The target is a SpoIIAA-like protein from Hymenobacteraceae. Its binding site combines helix and loop residues, with a hydrophobic patch bordered by polar and charged side chains. The binder is a 118-residue nanobody.

Target sequence: MVYYESEYATMKYFERERLVFTQYHGFTPSEELRRILAAVLDLVSTKEVELGLGDSRNMKVIRPADQEYINTVWFPEFLRLSKIRKSASIESTDVFNRMATKNILQTIGDRIPFEFQYFDSLKEACHWLGVDPAILSQ

Starting nanobody: QVQLQESGGGLVQAGGSLRLSCAASGYSISNFYLGWYRQAPGKEREFVAAIDTGGNTEYADSVKGRFTISRDNAKNTVYLQMNSLKPEDTAVYYCAAYDVIRGDGIYWGQGTQVTVSS

Folding the sequences together gives this model.
């Protein structure tokens, strides 16, 4: 099920797998990033979500102000609402996105209560999550 | 538009050092992520080092421990200190800047040649 879709992101919910799969594209305006993040909160608070998969390969830099918003506003609320136990991510090919992500993880990483790991491919990430990668094409 | 001009390249023997400078004009670099890339003949341009607005750095594995990126916002300049140079470091080195407010792509300098002889 497509839960959220815009020029900058596609978010799919797989009910049987209890998986949220989000793909990011481009340089996300701050207002759009907040809508994407709010959609994550809505999904994890209203549905059975245990697994996360993020595909950031085509994502550009995250603005410093947006990094601060994630760390100080969004992440605490996510922790309160979420039952995610494993989350996998594929890093951006853009070094500046990876630096922004590293800054976020340096701030919040020790507070992540679930298993979190980076992978080189969606196939490897799915295997680690225990899901069939073929479902992502639906 | 920000304009970037590299300097400090040249010929150096293996084991030697060089310091590259990249002077920016048009805009203050304080709102820019900055980086160095390099391109050897017949190869794709590759990432070397980056520094964000807060001074955090990232390096390619092939240069970690040998190269240091730094920025001087007051002089509108980014630097690459290259130590323990190897022949495989021979390339044209490009300064790069990314405006994290506007997000309108990477600005490139013209490049400076670094040649490391064995």
């Amino acid at each position: 099920m497509v839960y959220y879709e815009s020029e900058y992101a596609t978010m799919k919910y797989f009910e049987r797998e209890r998986l949220v799969f989000t793909q990011y594209h481009g340089f996300t305006p701050s207002e759009e990033l907040r809508r994407i993040l709010a959609a994550v909160l809505d999904l994890v608070s209203t549905k059975e979500v245990e697994l996360g998969l993020g595909d950031s390969r085509n994502m550009k830099v995250i603005r410093p102000a947006d990094q601060e918003y994630i760390n100080t506003v969004w992440f605490p609320e996510f922790l309160r609402l979420s039952k995610i136990r494993k989350s996998a991510s594929i890093e951006s090919t853009d070094v500046f996105n990876r630096m922004a992500t590293k800054n976020i993880l340096q701030t919040i990483g020790d507070r992540i209560p679930f298993e979190f790991q980076y992978f080189d491919s969606l196939k490897e990430a799915c295997h680690w999550l225990g899901v069939d990668p073929a479902i992502l094409s639906q | 538009q920000v304009q970037l001009q590299e300097s400090g390249g040249g010929l150096v023997q293996a084991g030697g050092s060089l310091r590259l400078s990249c002077a920016a004009s048009g805009y203050s670099i304080s709102n820019f992520y900055l980086g160095w890339y390099r391109q050897a003949p017949g190869k794709e341009r590759e990432f070397v080092a980056a520094i964000d607005t807060g001074g955090n750095t990232e390096y390619a594995d092939s240069v970690k421990g040998r190269f240091t990126i730094s920025r001087d916002n007051a002089k509108n300049t980014v630097y690459l200190q290259m130590n323990s140079l190897k022949p495989e470091d021979t390339a044209v080195y490009y300064c790069a800047a990314y405006d994290v407010i506007r997000g309108d792509g990477i600005y490139w300098g013209q490049g400076t040649q670094v040649t490391v002889s064995s």

Residues are numbered sequentially along each chain, without an antibody numbering scheme. All structures here are computed, as is every verdict on whether an edit strengthens, weakens or preserves binding; nothing is measured. Each round tests one edit on the working design, the best so far.

## Round 1: Ala50

Problem: The binder's Ala50, in CDR2, rests against target Val95, Phe96 and Met99. What does A50W do?

Solution: The modelled interaction gets much weaker, and the starting design stays. The complex no longer has a reliable predicted arrangement. Tryptophan suits hydrophobic surfaces, but there is probably no room for it where a methyl group already reaches three residues.

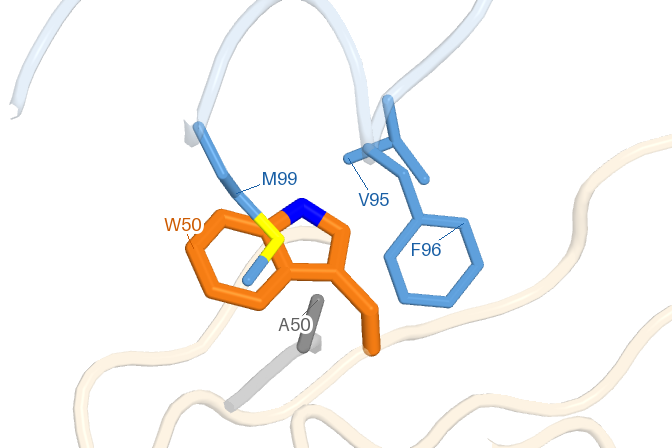
A50W beside target Val95, Phe96 and Met99, with the old side chain gray, the new one orange and target residues blue. In every panel, a dashed line is a polar contact in that particular model; some don't hold up in repeat predictions, and the text doesn't count them.

## Round 2: Ile106

Problem: In the binder's CDR3, Ile106 makes no consistent contact with the target. How does I106Y fare?

Solution: It is expected to help, and joins the working design. Tyr106 packs against target Phe96 and hydrogen-bonds to target Asp94, a pairing that likely suits an aromatic ring with a polar tip. Binder Glu58 also reaches target Val95. The gain comes despite lost hydrogen bonds to target Asn103 and Arg63, and lost packing between binder Ala50 and target Met99.

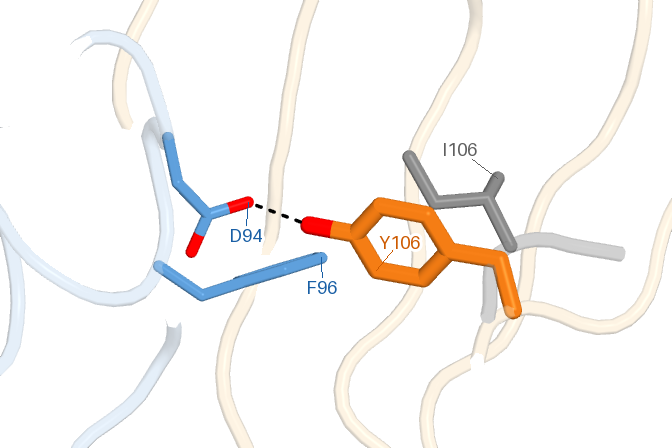
I106Y with target Asp94 and Phe96.

## Round 3: Tyr106

Problem: Binder Tyr106 now engages target Asp94 and Phe96. What happens with Y106H?

Solution: The modelled interaction gets weaker, so tyrosine stays. Histidine still meets target Phe96, but the shorter side chain loses the bond to Asp94, which may explain the drop. Elsewhere, binder Asn56 regains a hydrogen bond to target Asn103, while binder Tyr33 leaves target Pro64.

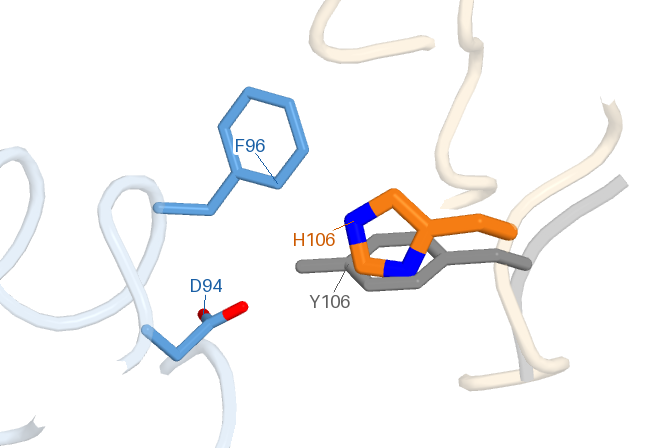
Y106H with target Asp94 and Phe96.

## Round 4: Tyr98

Problem: Binder Tyr98, in CDR3, lies against target Phe27, Val61 and Phe96. What is the effect of Y98A?

Solution: The result is expected to be a stronger binder and becomes the working design. Ala98 touches only target Phe96. However, binder Val100 gains target Val61 and Arg63, and binder Ala50 recovers target Met99, though Glu58 loses target Val95. Removing the ring probably lets neighbouring residues settle closer.

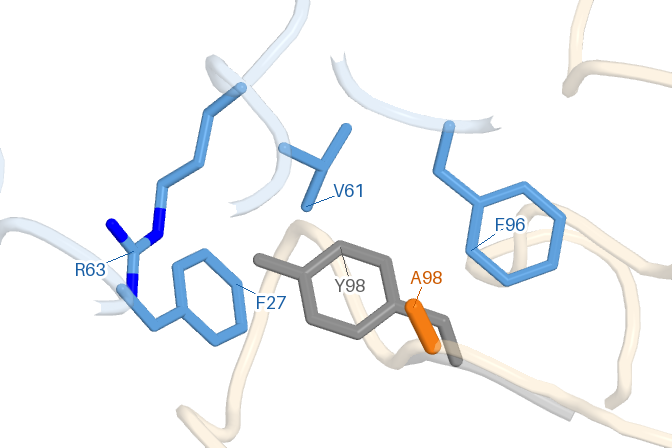
Y98A with target Phe27, Val61, Arg63 and Phe96.

## Round 5: Ala98

Problem: The methyl group of binder Ala98 sits by target Phe96. How does A98S compare?

Solution: It is expected to hurt badly, and alanine remains. Serine keeps the contact, but binder Tyr106 loses its packing on target Phe27 and Lys60 and its hydrogen bond to the target's Val61 backbone. Hydrogen bonds to target Asn103 and Arg63 return without making up for it. A hydroxyl in this nonpolar spot may unsettle CDR3.

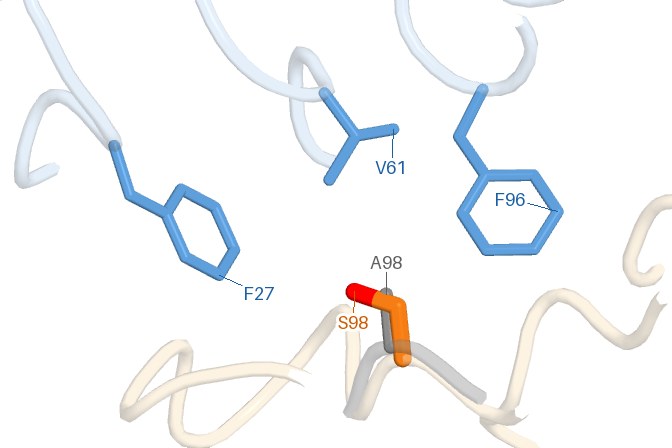
A98S with target Phe27, Val61 and Phe96.

## Round 6: Gly35

Problem: Binder Gly35, in CDR1, only grazes target Phe96. What comes of G35L?

Solution: The modelled interaction weakens sharply, and the edit is dropped. Leucine packs on target Phe96, but binder Ala50 loses target Met99. The added bulk may prop the surfaces apart.

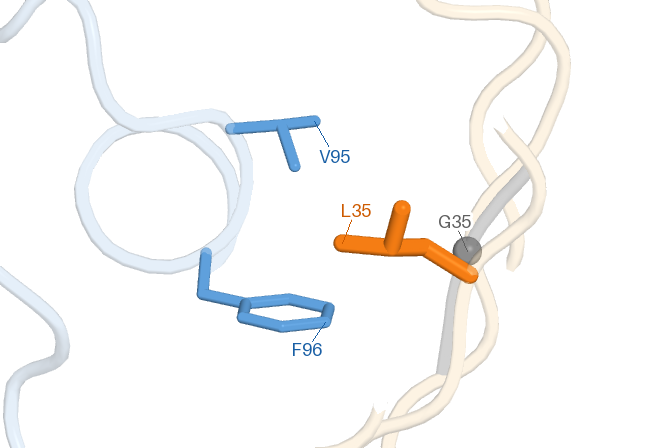
G35L with target Val95 and Phe96.

## Round 7: Glu58

Problem: In CDR2, binder Glu58 packs on target Met99 and forms a salt bridge with Lys102. What does E58I change?

Solution: Predicted binding is about the same, so glutamate stays. Isoleucine gives up the salt bridge and packs on target Val95 and Met99. The extra hydrophobic contact plausibly offsets the lost charge pair.

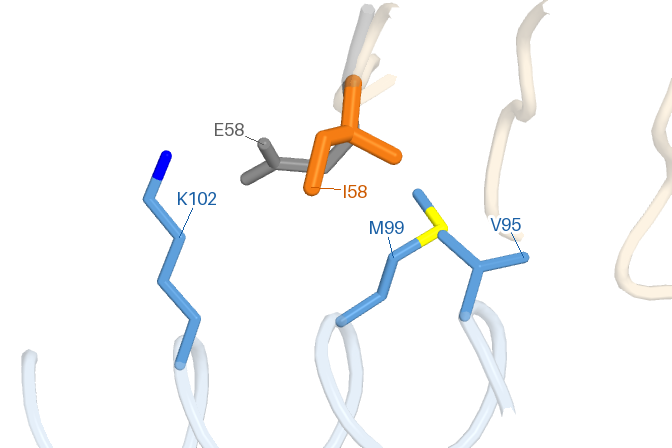
E58I with target Val95, Met99 and Lys102.

## Round 8: Tyr33

Problem: Binder Tyr33, in CDR1, contacts target Val61, Pro64 and Phe96 and hydrogen-bonds to Gln67. How does Y33D turn out?

Solution: The modelled interaction holds roughly steady, and the working design keeps tyrosine. Aspartate retains only the contact with target Phe96. The contacts do not explain why losing so much costs so little.

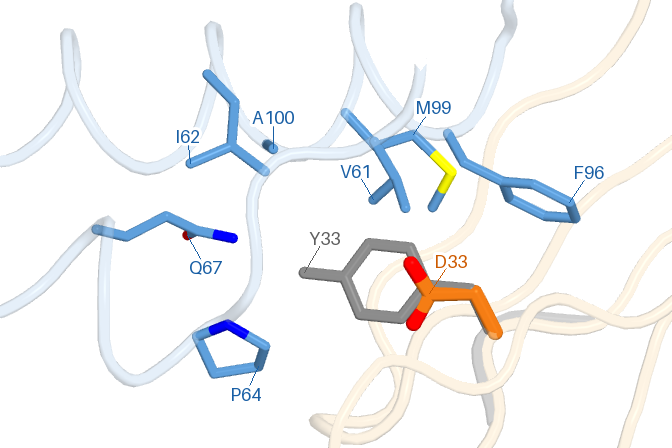
Y33D with target Val61, Pro64, Gln67 and Phe96 among the surrounding residues.

## Round 9: Ala50

Problem: Binder Ala50 touches target Val95, Phe96 and Met99. What follows from A50V?

Solution: This version is expected to be a far weaker binder and is set aside. Valine meets the same three residues, and binder Glu58 adds packing on target Lys102, so the contacts alone give no explanation. Together with the tryptophan result, it suggests a space too tight for more than alanine.

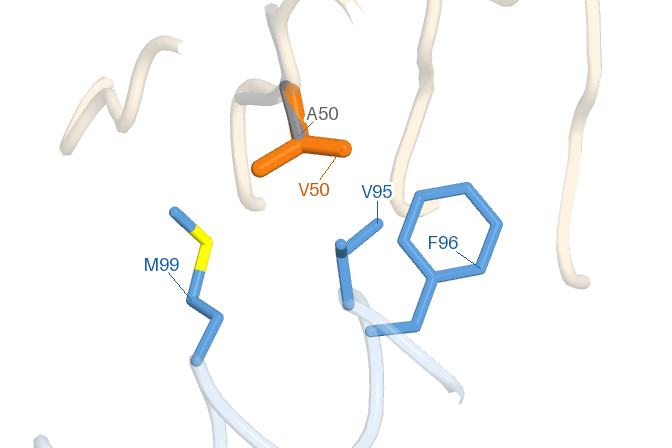
A50V with target Val95, Phe96 and Met99.

## Round 10: Tyr33

Problem: Binder Tyr33 still spans target Val61, Pro64, Gln67 and Phe96. What about Y33K?

Solution: The edit is expected to hurt greatly, so tyrosine stays. No dependable binding pose emerges. Since aspartate was tolerated, losing the ring is unlikely to be the whole cause; lysine's positive charge or long, flexible chain may fit poorly here.

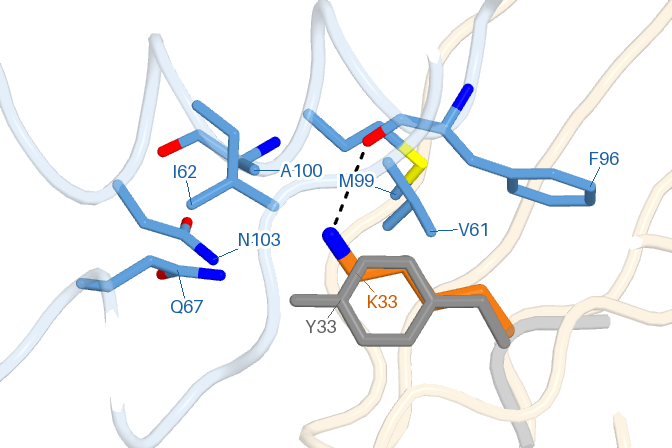
Y33K with target Val61, Gln67, Phe96 and Met99 among the surrounding residues.

## Round 11: Ile101

Problem: Binder Ile101, in CDR3, has no persistent target contact in the working design. What does I101V do?

Solution: The modelled interaction gets stronger, and the edit is carried forward. Valine, one carbon smaller, only brushes target Arg63. That hardly accounts for the gain, which could instead come from how the loop sits.

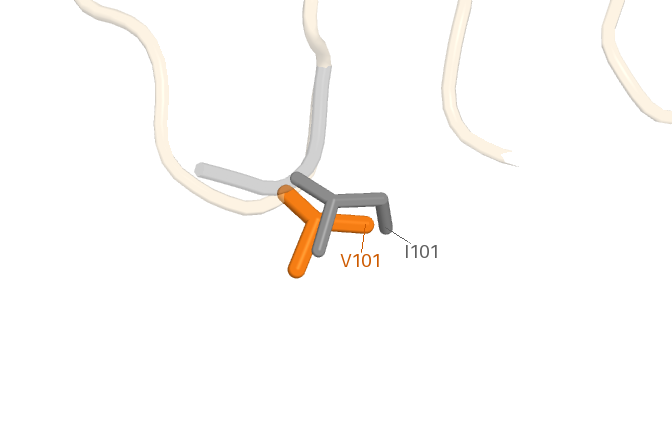
I101V, with no target residue close enough to be drawn.

## Round 12: Gly105

Problem: Binder Gly105, in CDR3, makes marginal contact with target Phe27. How does G105I fare?

Solution: A much weaker binder is expected, and glycine is kept. Isoleucine also just skims target Phe27, so the contacts leave the loss unexplained. The loop may need a backbone shape that glycine adopts easily and a branched residue resists.

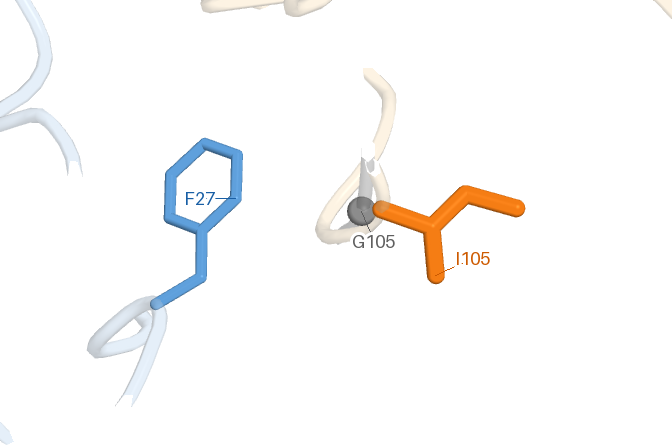
G105I with target Phe27.

## Round 13: Asp52

Problem: In CDR2, binder Asp52 packs on target Met99 and hydrogen-bonds to Asn103. What is the effect of D52W?

Solution: The modelled interaction gets far weaker, and aspartate stays. Tryptophan keeps target Met99 but loses the bond to Asn103. Binder Gly103 also loses its backbone hydrogen bond to target Arg63, and binder Tyr106 its packing on target Val61. The missing polar partner probably matters, and the large ring may displace CDR3 too.

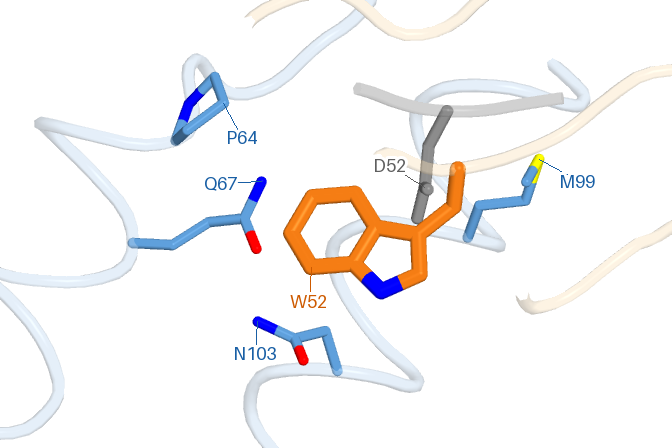
D52W with target Pro64, Gln67, Met99 and Asn103.

## Round 14: Leu34

Problem: Binder Leu34, in CDR1, is at the edge of contact with target Phe96. What happens with L34W?

Solution: It is expected to hurt, and is not kept. Tryptophan makes the same faint contact, which explains little. This position usually points into a nanobody's core, where extra bulk could disturb neighbouring residues.

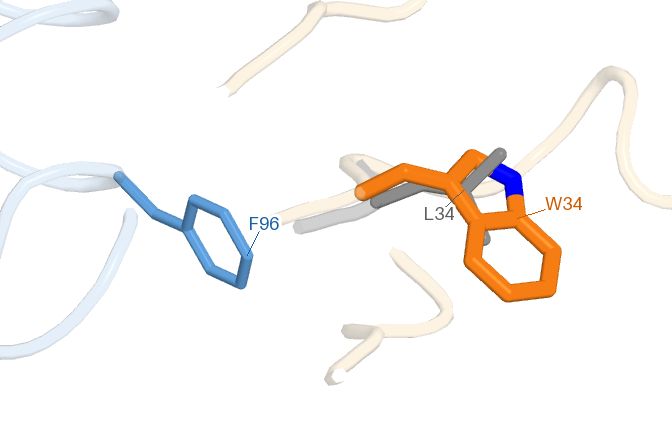
L34W with target Phe96.

## Round 15: Asp52

Problem: Binder Asp52 remains against target Met99 and bonded to Asn103. How does D52S compare?

Solution: Predicted binding falls steeply, leaving the working design unchanged. Serine scarcely reaches target Met99 and makes no bond to Asn103, although binder Tyr33 gains target Pro64. Both a larger and a smaller replacement lose that hydrogen bond, suggesting that aspartate's reach and carboxylate matter.

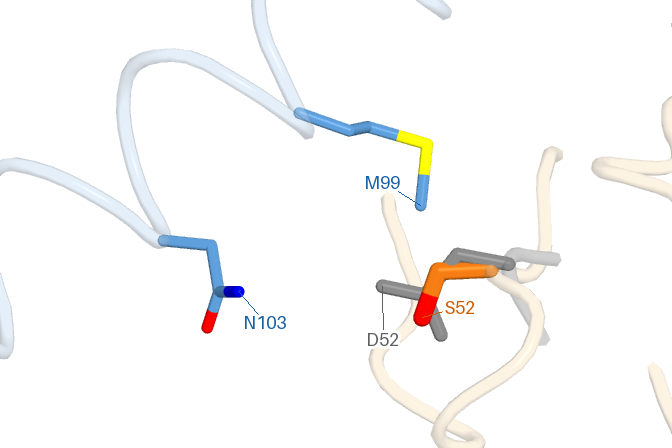
D52S with target Met99 and Asn103.

## Round 16: Asp104

Problem: Binder Asp104, in CDR3, lightly touches target Phe27 and Arg63. What comes of D104E?

Solution: The edit is expected to make little difference, so aspartate remains. Glutamate grazes only target Phe27. With the charge preserved at a peripheral position, the extra length probably matters little.

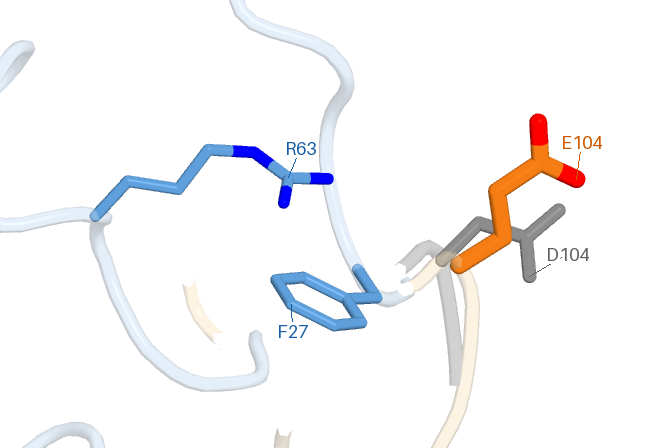
D104E with target Phe27 and Arg63.

## Round 17: Gly35

Problem: Binder Gly35 has just its faint contact with target Phe96. What does G35R do?

Solution: The modelled interaction gets much weaker, and glycine stays. Arginine forms a salt bridge with target Asp94 and packs on Phe96, but binder Ala50 loses its own contact with Phe96. As with leucine, a side chain here seems to crowd the existing fit.

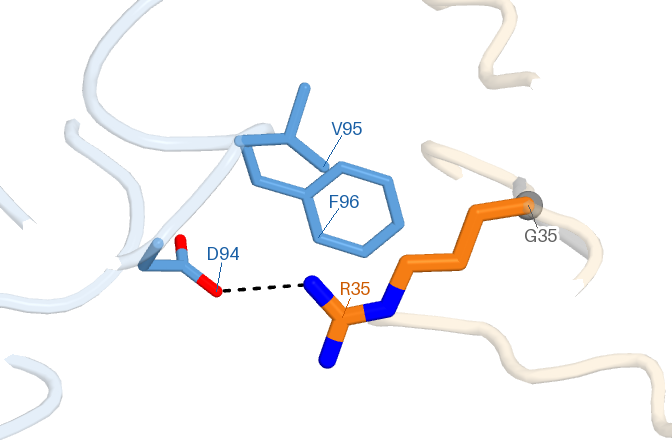
G35R with target Asp94, Val95 and Phe96.

## What this target wants

The best design overall carries I106Y, Y98A and I101V. It is expected to be a much stronger binder than the start, and its interface is predicted with confidence.

Final nanobody: QVQLQESGGGLVQAGGSLRLSCAASGYSISNFYLGWYRQAPGKEREFVAAIDTGGNTEYADSVKGRFTISRDNAKNTVYLQMNSLKPEDTAVYYCAAADVVRGDGYYWGQGTQVTVSS

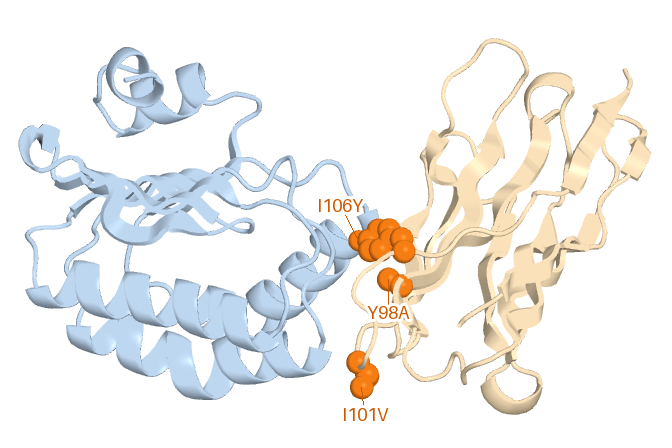
The final complex, with the target pale blue, the binder pale orange and side chains that differ from the start as orange spheres.

The predictions favor a close fit around the target's Val95, Phe96 and Met99. On the binder, that means glycine at 35 and alanine at 50 and 98, with framework Phe47 resting on target Val95.

In CDR3, they favor tyrosine at 106, which packs on target Phe27, Lys60, Val61, Asp94 and Phe96 and hydrogen-bonds to Asp94 and the Val61 backbone. Binder Val100 covers target Val61 and Pro64, and the backbone of binder Gly103 bonds to target Arg63. Valine is preferred to isoleucine at binder position 101. In CDR2, the favored residue at 52 is aspartate, paired with target Asn103.

Other binder positions allow some choice: tyrosine or aspartate at 33, glutamate or isoleucine at 58, and either acidic residue at 104. The predictions argue against added bulk at 34, 35, 50 and 105, lysine at 33, serine at 98, histidine at 106, and serine or tryptophan at 52. On this surface, a new contact appears to be worth little if it crowds those already in place.